Mutating a minibinder against an NlpC/P60 domain

The target is an NlpC/P60 domain-containing protein from Alphaproteobacteria.

Target sequence: MAALRTFLYPKPDLKTRPAIPLSMNAKLKIVGARGNFSELDTGGWVFTAHLAAAGAHVRDFVAVAEEFTGIPYLWGGRDSMGLDCSGLVQMSLERAGIASLRDTDMQEATLGEALPEPLDFTRLTRGDLVFWKGHVGIMVDAERMIHANAHHMRVAVERLDIAMSRIARSDAGHVTCIKRLARR

Starting binder sequence: REMDLEPVEERVRDYFEERGKDVLEIRLYRNKFDGRPFVLALVYYRPKGKKEEEVQTVRVNENNNIEEL

All structures and binding outcomes here are computed predictions, not measurements.

Q: The binder's Leu40 packs against the target's Asp161 and Met164, and its terminal Leu69 against Ser165. What happens with Leu40Tyr and Leu69Phe?

A: By the model, this variant is less likely to bind, so the starting design remains the incumbent. Tyr40 hydrogen-bonds to the target backbone at Met164 and Ser165, and Phe69 adds Asp161. But the binder's Tyr29 loses Met164 and its Val55 loses Ala168, suggesting that the rings disturb neighboring packing.

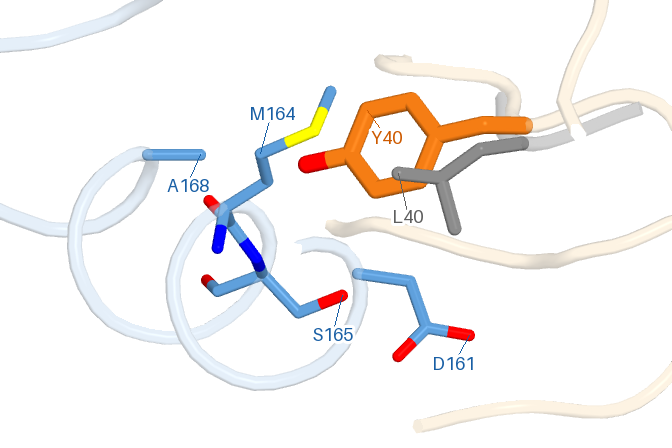
Leu40Tyr near the target's Asp161, Met164 and Ser165, with the old side chain gray, the new one orange and target residues blue. Here and below, any dashes link polar atoms that lie close in one sampled model; the text counts only contacts that most of the models share.

Q: The binder's Phe38 rests on the target's Asp161, and Val55 on Ala168 and Arg169. How do Phe38Trp and Val55Ala fare?

A: Predicted binding becomes less likely. Trp38 finds no stable contact, Ala55 keeps only Ala168, and the binder's hydrogen bonds to Thr122 and Glu143 disappear. Tryptophan may fit poorly, or alanine may cover too little of the helix.

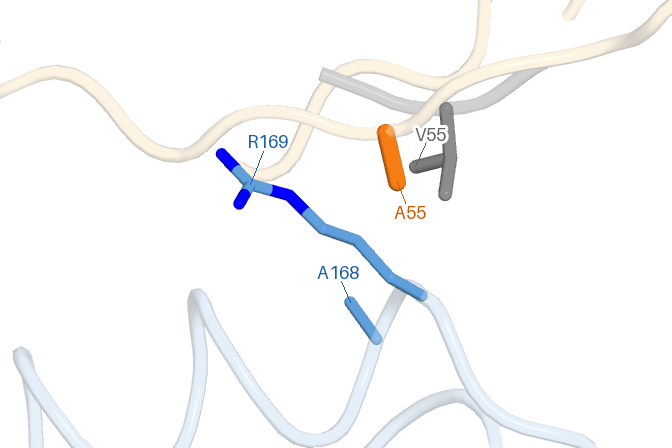
Val55Ala beside the target's Ala168 and Arg169.

Q: The binder's Asn31 lies against the target's Phe121, and Leu42 against Ala168 and His174. What about Asn31Ala with Leu42Ile?

A: The model finds this variant more likely to bind, and it becomes the incumbent. Ala31 only grazes Phe121 and Thr122, Ile42 keeps Ala168, and the binder's Tyr29 gains Leu119 while its Lys32 loses a hydrogen bond. Removing a polar amide beside an aromatic ring may help, as may isoleucine's preference for strands.

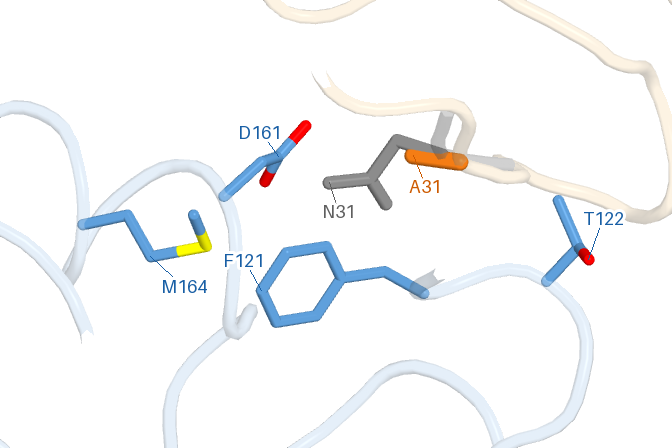
Asn31Ala with the target's Phe121, Thr122, Asp161 and Met164.

Q: The binder's Lys32 touches the target's Thr122. Asp34 hydrogen-bonds through its backbone to Glu143, whose negative charge it shares, and Leu69 now meets Asp161 and Ser165. What follows from Lys32Ser, Asp34Glu and Leu69Ile?

A: Binding is again more likely by the model, and all three carry forward. Ser32 makes little contact, Glu34 keeps the backbone bond without the close like charge, and Ile69 adds a backbone hydrogen bond to Ser165. Eased repulsion and the added bond are both plausible causes.

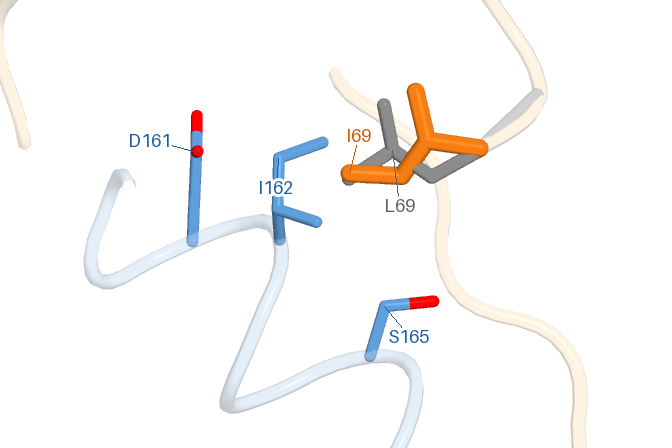
Leu69Ile near the target's Asp161, Ile162 and Ser165.

Q: The binder's Arg30 pairs backbone to backbone with the target's Phe121, Leu40 sits on Asp161 and Met164, and Tyr44 brushes His174. What do Arg30Gln, Leu40Tyr and Tyr44Phe do?

A: They make binding far less likely in the model, which cannot place the binder with confidence. No contacts can be trusted to explain this, though Leu40Tyr has now appeared in another losing variant.

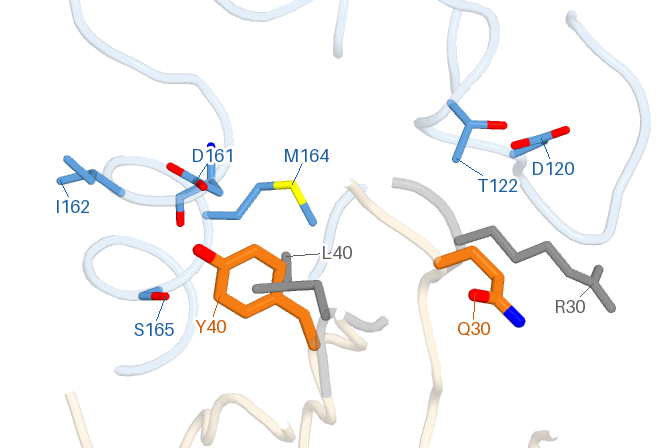
Leu40Tyr and Arg30Gln with the target's Asp120, Thr122, Asp161 and Met164.

Q: The binder's Phe38 now only skims the target's Arg159 and Asp161, while Thr57 packs against and hydrogen-bonds to Ser165. Where do Phe38Tyr and Thr57Gly lead?

A: To a new incumbent, predicted to be more likely to bind. Tyr38 hydrogen-bonds to Arg159 and Asp161, and Gly57 bonds to Ser165 through its backbone. The binder's Ile42 shifts from Ala168 to Ser165, and its Val55 gains a backbone bond to Arg169. A hydroxyl can both donate and accept, which suits this charged pair, and glycine may let the strand approach the helix. Neither mutation can be credited alone.

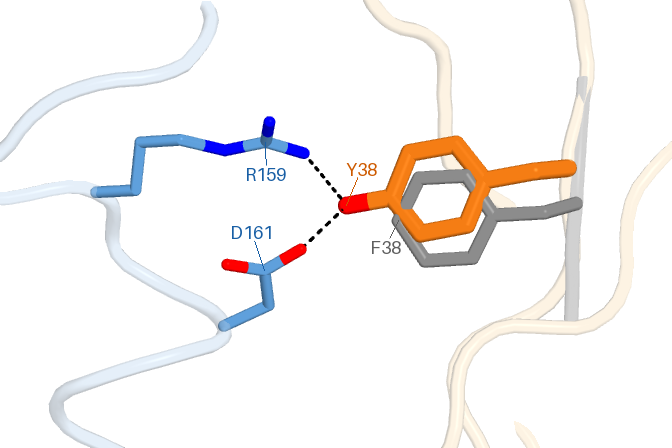
Phe38Tyr beside the target's Arg159 and Asp161.

Q: The binder's Arg27 leans on the target's His174, and Val55 on Ala168, with its backbone bonded to Arg169. How about Arg27Leu and Val55Leu?

A: The modelled chance of binding falls sharply. Both leucines keep those contacts, and Leu55 also packs on Arg169, but the binder loses its bonds from Tyr38 to Arg159 and from Ile69 to Ser165. The longer side chain at 55 may shift the sheet against the helix.

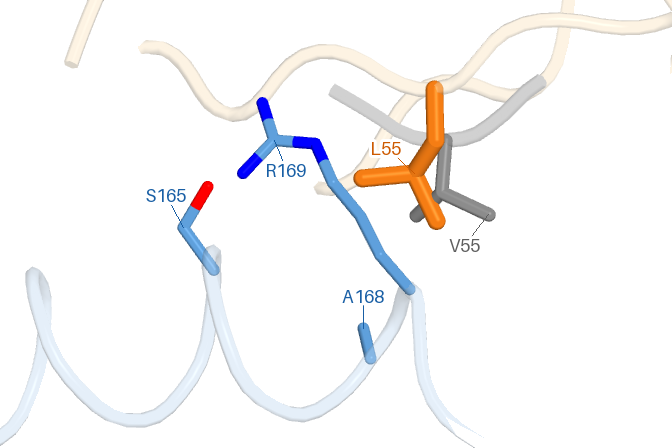
Val55Leu near the target's Ser165, Ala168 and Arg169.

Q: The binder's Phe33 lies across the target's Glu143 and Arg159, and Arg30 holds its backbone bond to Phe121. What comes of Arg30Asn and Phe33Trp?

A: The model rates the variant less likely to bind. Both positions keep their contacts, but Tyr38 loses Arg159, Ile69 loses its packing on Ile162, and the binder's Glu2 sits near the target's Asp120. Arginine's positive charge may have offset that repulsion.

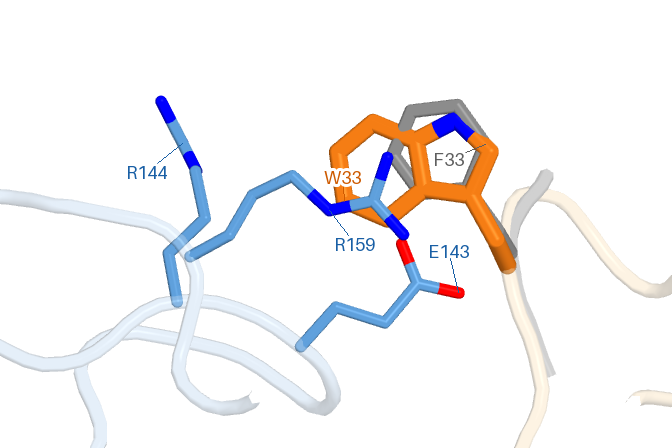
Phe33Trp with the target's Glu143, Arg144 and Arg159.

Q: Suppose Arg30Asn, at that same backbone pairing, comes instead with Glu52Lys, in a binder loop with no lasting target contact. What then?

A: Again binding is less likely, by the model. Lys52 stays clear of the target, while the same contacts vanish and Glu2 again nears Asp120. The repetition points toward Arg30Asn, although it is never tested alone.

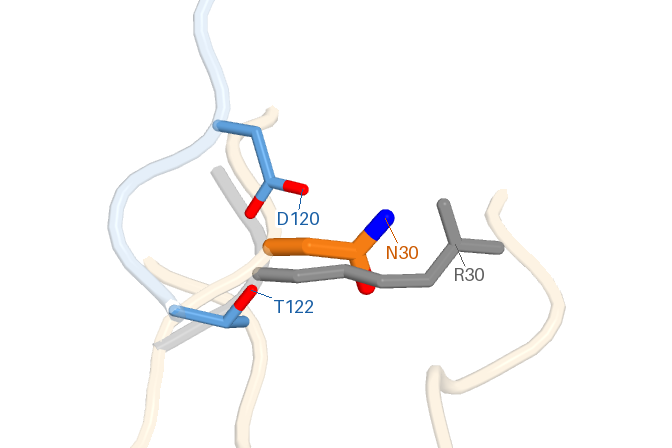
Arg30Asn near the target's Asp120 and Thr122.

Q: The binder's Gly35 hardly reaches the target's Glu143, and Val55 meets Ala168 and Arg169. What is the effect of Gly35Lys and Val55His?

A: This pair is far less likely to bind in the prediction. Lys35 forms no salt bridge. His55 packs on both helix residues but loses the backbone bond, and the bonds from Tyr38 to Arg159 and Ile69 to Ser165 go too. The ring may fit badly, or the loop may need glycine's flexibility.

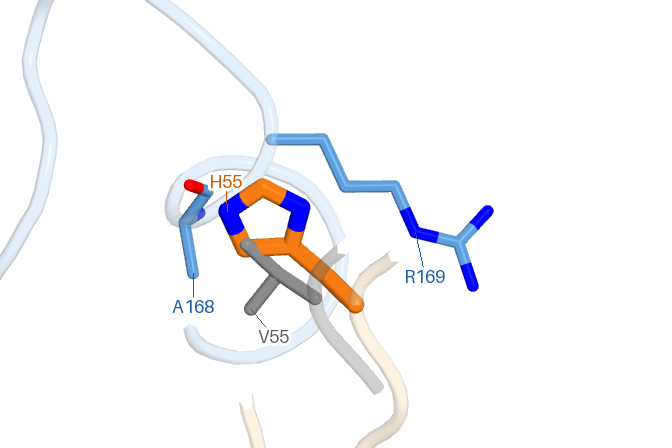
Val55His beside the target's Ala168 and Arg169.

Q: With the binder's Arg27 on the target's His174 and Glu34 bonded to Glu143, how do Arg27Leu and Glu34Leu perform?

A: The model puts binding as less likely. Both contacts survive, but Tyr38 loses Arg159 and Ile42 loses Ser165. The local contacts do not explain why, though these sites may prefer polar side chains.

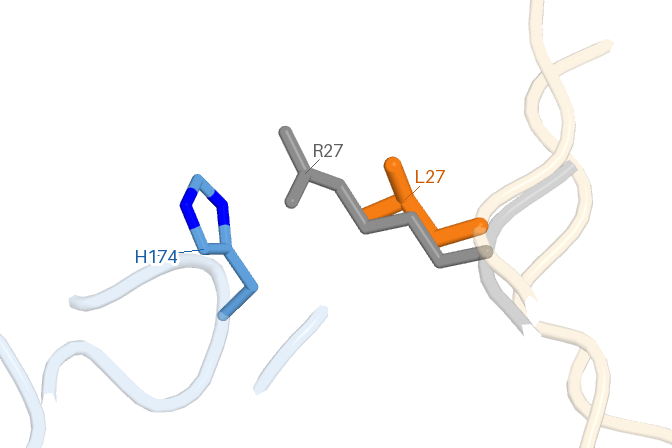
Arg27Leu next to the target's His174.

Q: The binder's Arg59 forms a salt bridge with the target's Asp161, close to the like-charged Arg159, and Arg30 pairs with Phe121. What do Arg30Ala and Arg59Lys bring?

A: A variant much less likely to bind, according to the model. The salt bridge and backbone pairing persist, and only Tyr38's bond to Arg159 is lost. That hardly explains so large a drop, but arginine's broad charged group may matter at either site.

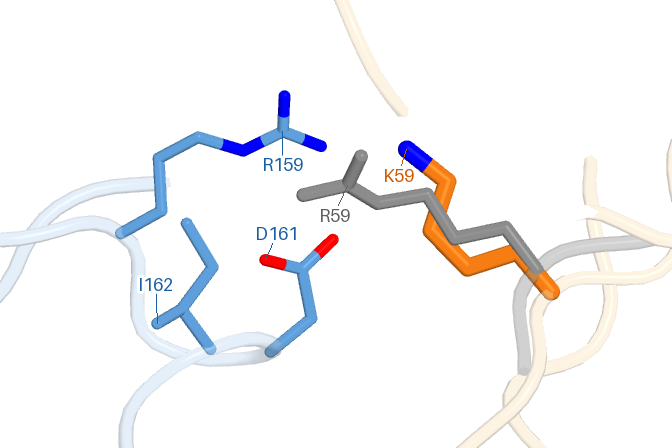
Arg59Lys with the target's Arg159, Asp161 and Ile162.

Q: The binder's Ser32 lightly touches the target's Thr122 and Glu143, between Arg30 on Phe121 and Phe33 on Glu143 and Arg159. What if Ser32Lys joins Arg30Asn and Phe33Trp?

A: Predicted binding becomes far less likely than for the incumbent. Lys32 packs on Thr122 and bonds to its backbone, while the earlier losses and the Glu2 repulsion recur. The other two mutations cost less without it, so lysine appears unhelpful despite its added contacts.

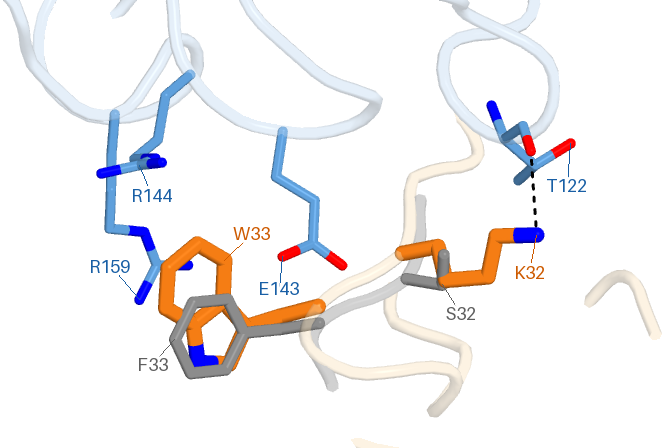
Phe33Trp and Ser32Lys near the target's Thr122, Glu143 and Arg159.

Q: The binder's Ile42 packs on the target's Ser165, and Val55 meets Ala168 and Arg169. How do Ile42Met and Val55Tyr compare?

A: They leave the binder less likely to bind, by the model. Met42 adds Met164 and Tyr55 hydrogen-bonds to His174, but Ile69 loses its bond to Ser165. That bond also breaks in the Leu55 and His55 variants, suggesting that bulk here unsettles the binder's terminus.

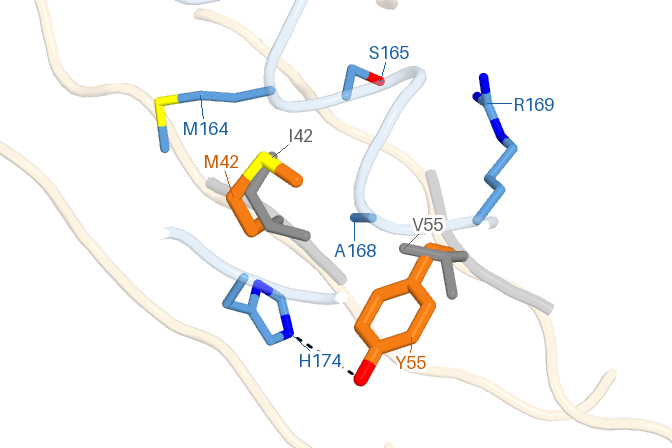
Val55Tyr and Ile42Met with the target's Met164, Ser165, Ala168, Arg169 and His174.

Q: The binder's Leu40 covers the target's Asp161 and Met164, and Arg59 pairs with Asp161. What results from Leu40Tyr and Arg59Phe?

A: The predicted likelihood of binding drops steeply, and no reliable arrangement emerges. Phenylalanine cannot form the salt bridge and tyrosine may crowd the helix, but both explanations remain conjecture.

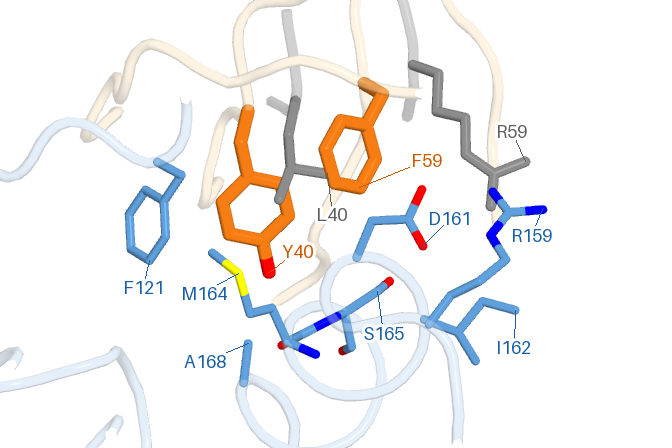
Leu40Tyr and Arg59Phe near the target's Arg159, Asp161, Met164 and Ser165.

Q: The binder's Arg27 contacts the target's His174, and Phe33 covers Glu143 and Arg159. What about Arg27Lys and Phe33Leu?

A: The model judges this variant less likely to bind. Lys27 keeps His174, but Leu33 scarcely reaches either partner, and Tyr38 loses Arg159. A flat ring probably supports the arginine better than leucine does.

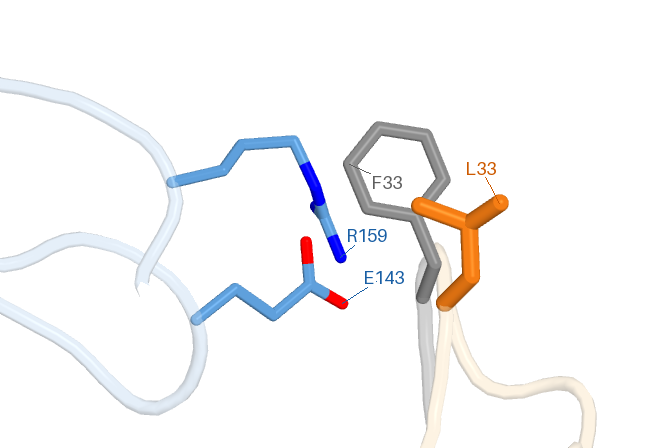
Phe33Leu beside the target's Glu143 and Arg159.

Q: The binder's Ala31 sits lightly by the target's Phe121 and Thr122, and Glu34 bonds to Glu143. What happens with Ala31Gln and Glu34Asp?

A: By the model, binding is much less likely. Gln31 packs on Phe121, but Arg30's backbone bond to it breaks, and Asp34 restores the close like charge with Glu143. A larger residue at 31 may pry the backbones apart.

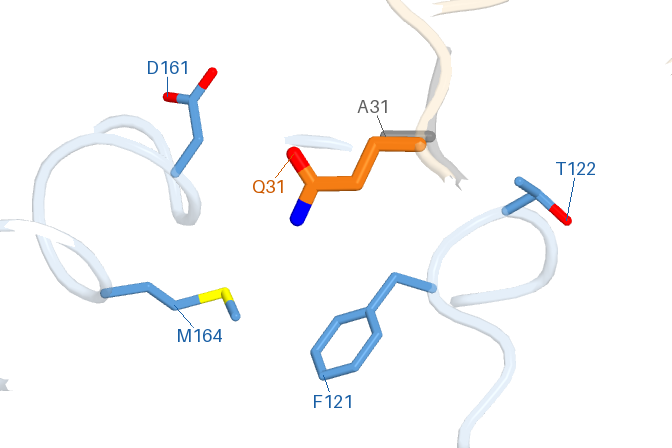
Ala31Gln with the target's Phe121, Thr122, Asp161 and Met164.

Q: The binder's Phe33, Glu34 and Tyr38 together engage the target's Glu143, Arg159 and Asp161. How do Phe33His, Glu34Thr and Tyr38Glu fare?

A: The variant comes out far less likely to bind in the model. His33 hydrogen-bonds to Glu143 but gives up the packing, Thr34 keeps the backbone bond, and Glu38 trades tyrosine's hydrogen bonds for a like charge beside Asp161. That repulsion and the lost hold on Arg159 are likely contributors.

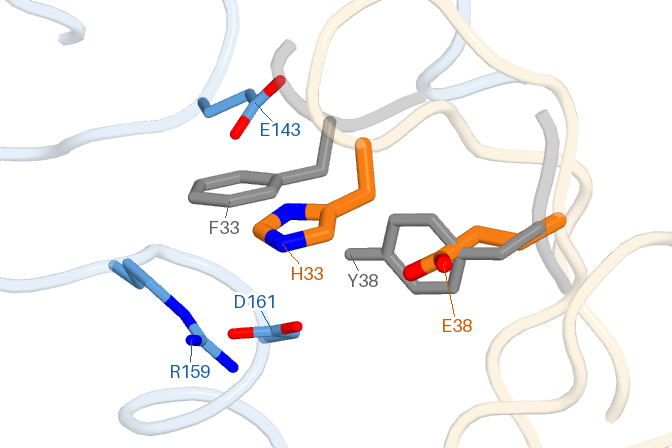
Phe33His and Tyr38Glu near the target's Glu143, Arg159 and Asp161.

The best design overall carries Asn31Ala, Lys32Ser, Asp34Glu, Phe38Tyr, Leu42Ile, Thr57Gly and Leu69Ile. By the model, it is far more likely to bind than the starting design, and its interface is confidently predicted.

Final binder sequence: REMDLEPVEERVRDYFEERGKDVLEIRLYRASFEGRPYVLAIVYYRPKGKKEEEVQGVRVNENNNIEEI

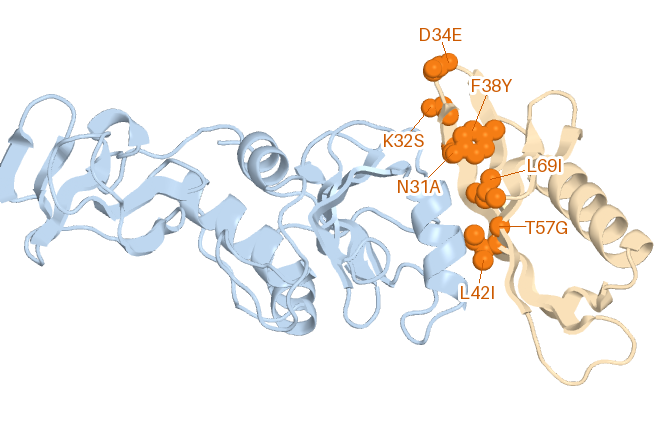
The final complex, with the target pale blue, the binder pale orange and side chains that differ from the start as orange spheres.

Because mutations come in groups, these lessons are inferences. Around the target's Glu143, Arg159 and Asp161, the predictions favor a binder with phenylalanine at 33 for packing, tyrosine at 38 for hydrogen bonds and arginine at 59 for the salt bridge. At the target's Phe121, they favor Tyr29 packing and Arg30 backbone pairing, followed by small residues at 31 and 32. Along the target helix from Asp161 to Arg169, they favor aliphatic Leu40, Ile42, Val55 and Ile69, with Gly57 bonding through its backbone. Nearby, the binder's Arg27 rests on His174.

The predictions disfavor tyrosine at binder position 40, larger side chains at 31 or 55, replacement of the arginines at 27, 30 and 59, and negative charge close to the target's Asp120, Glu143 or Asp161. Added contacts often come with losses elsewhere, so the whole interface needs checking after each mutation.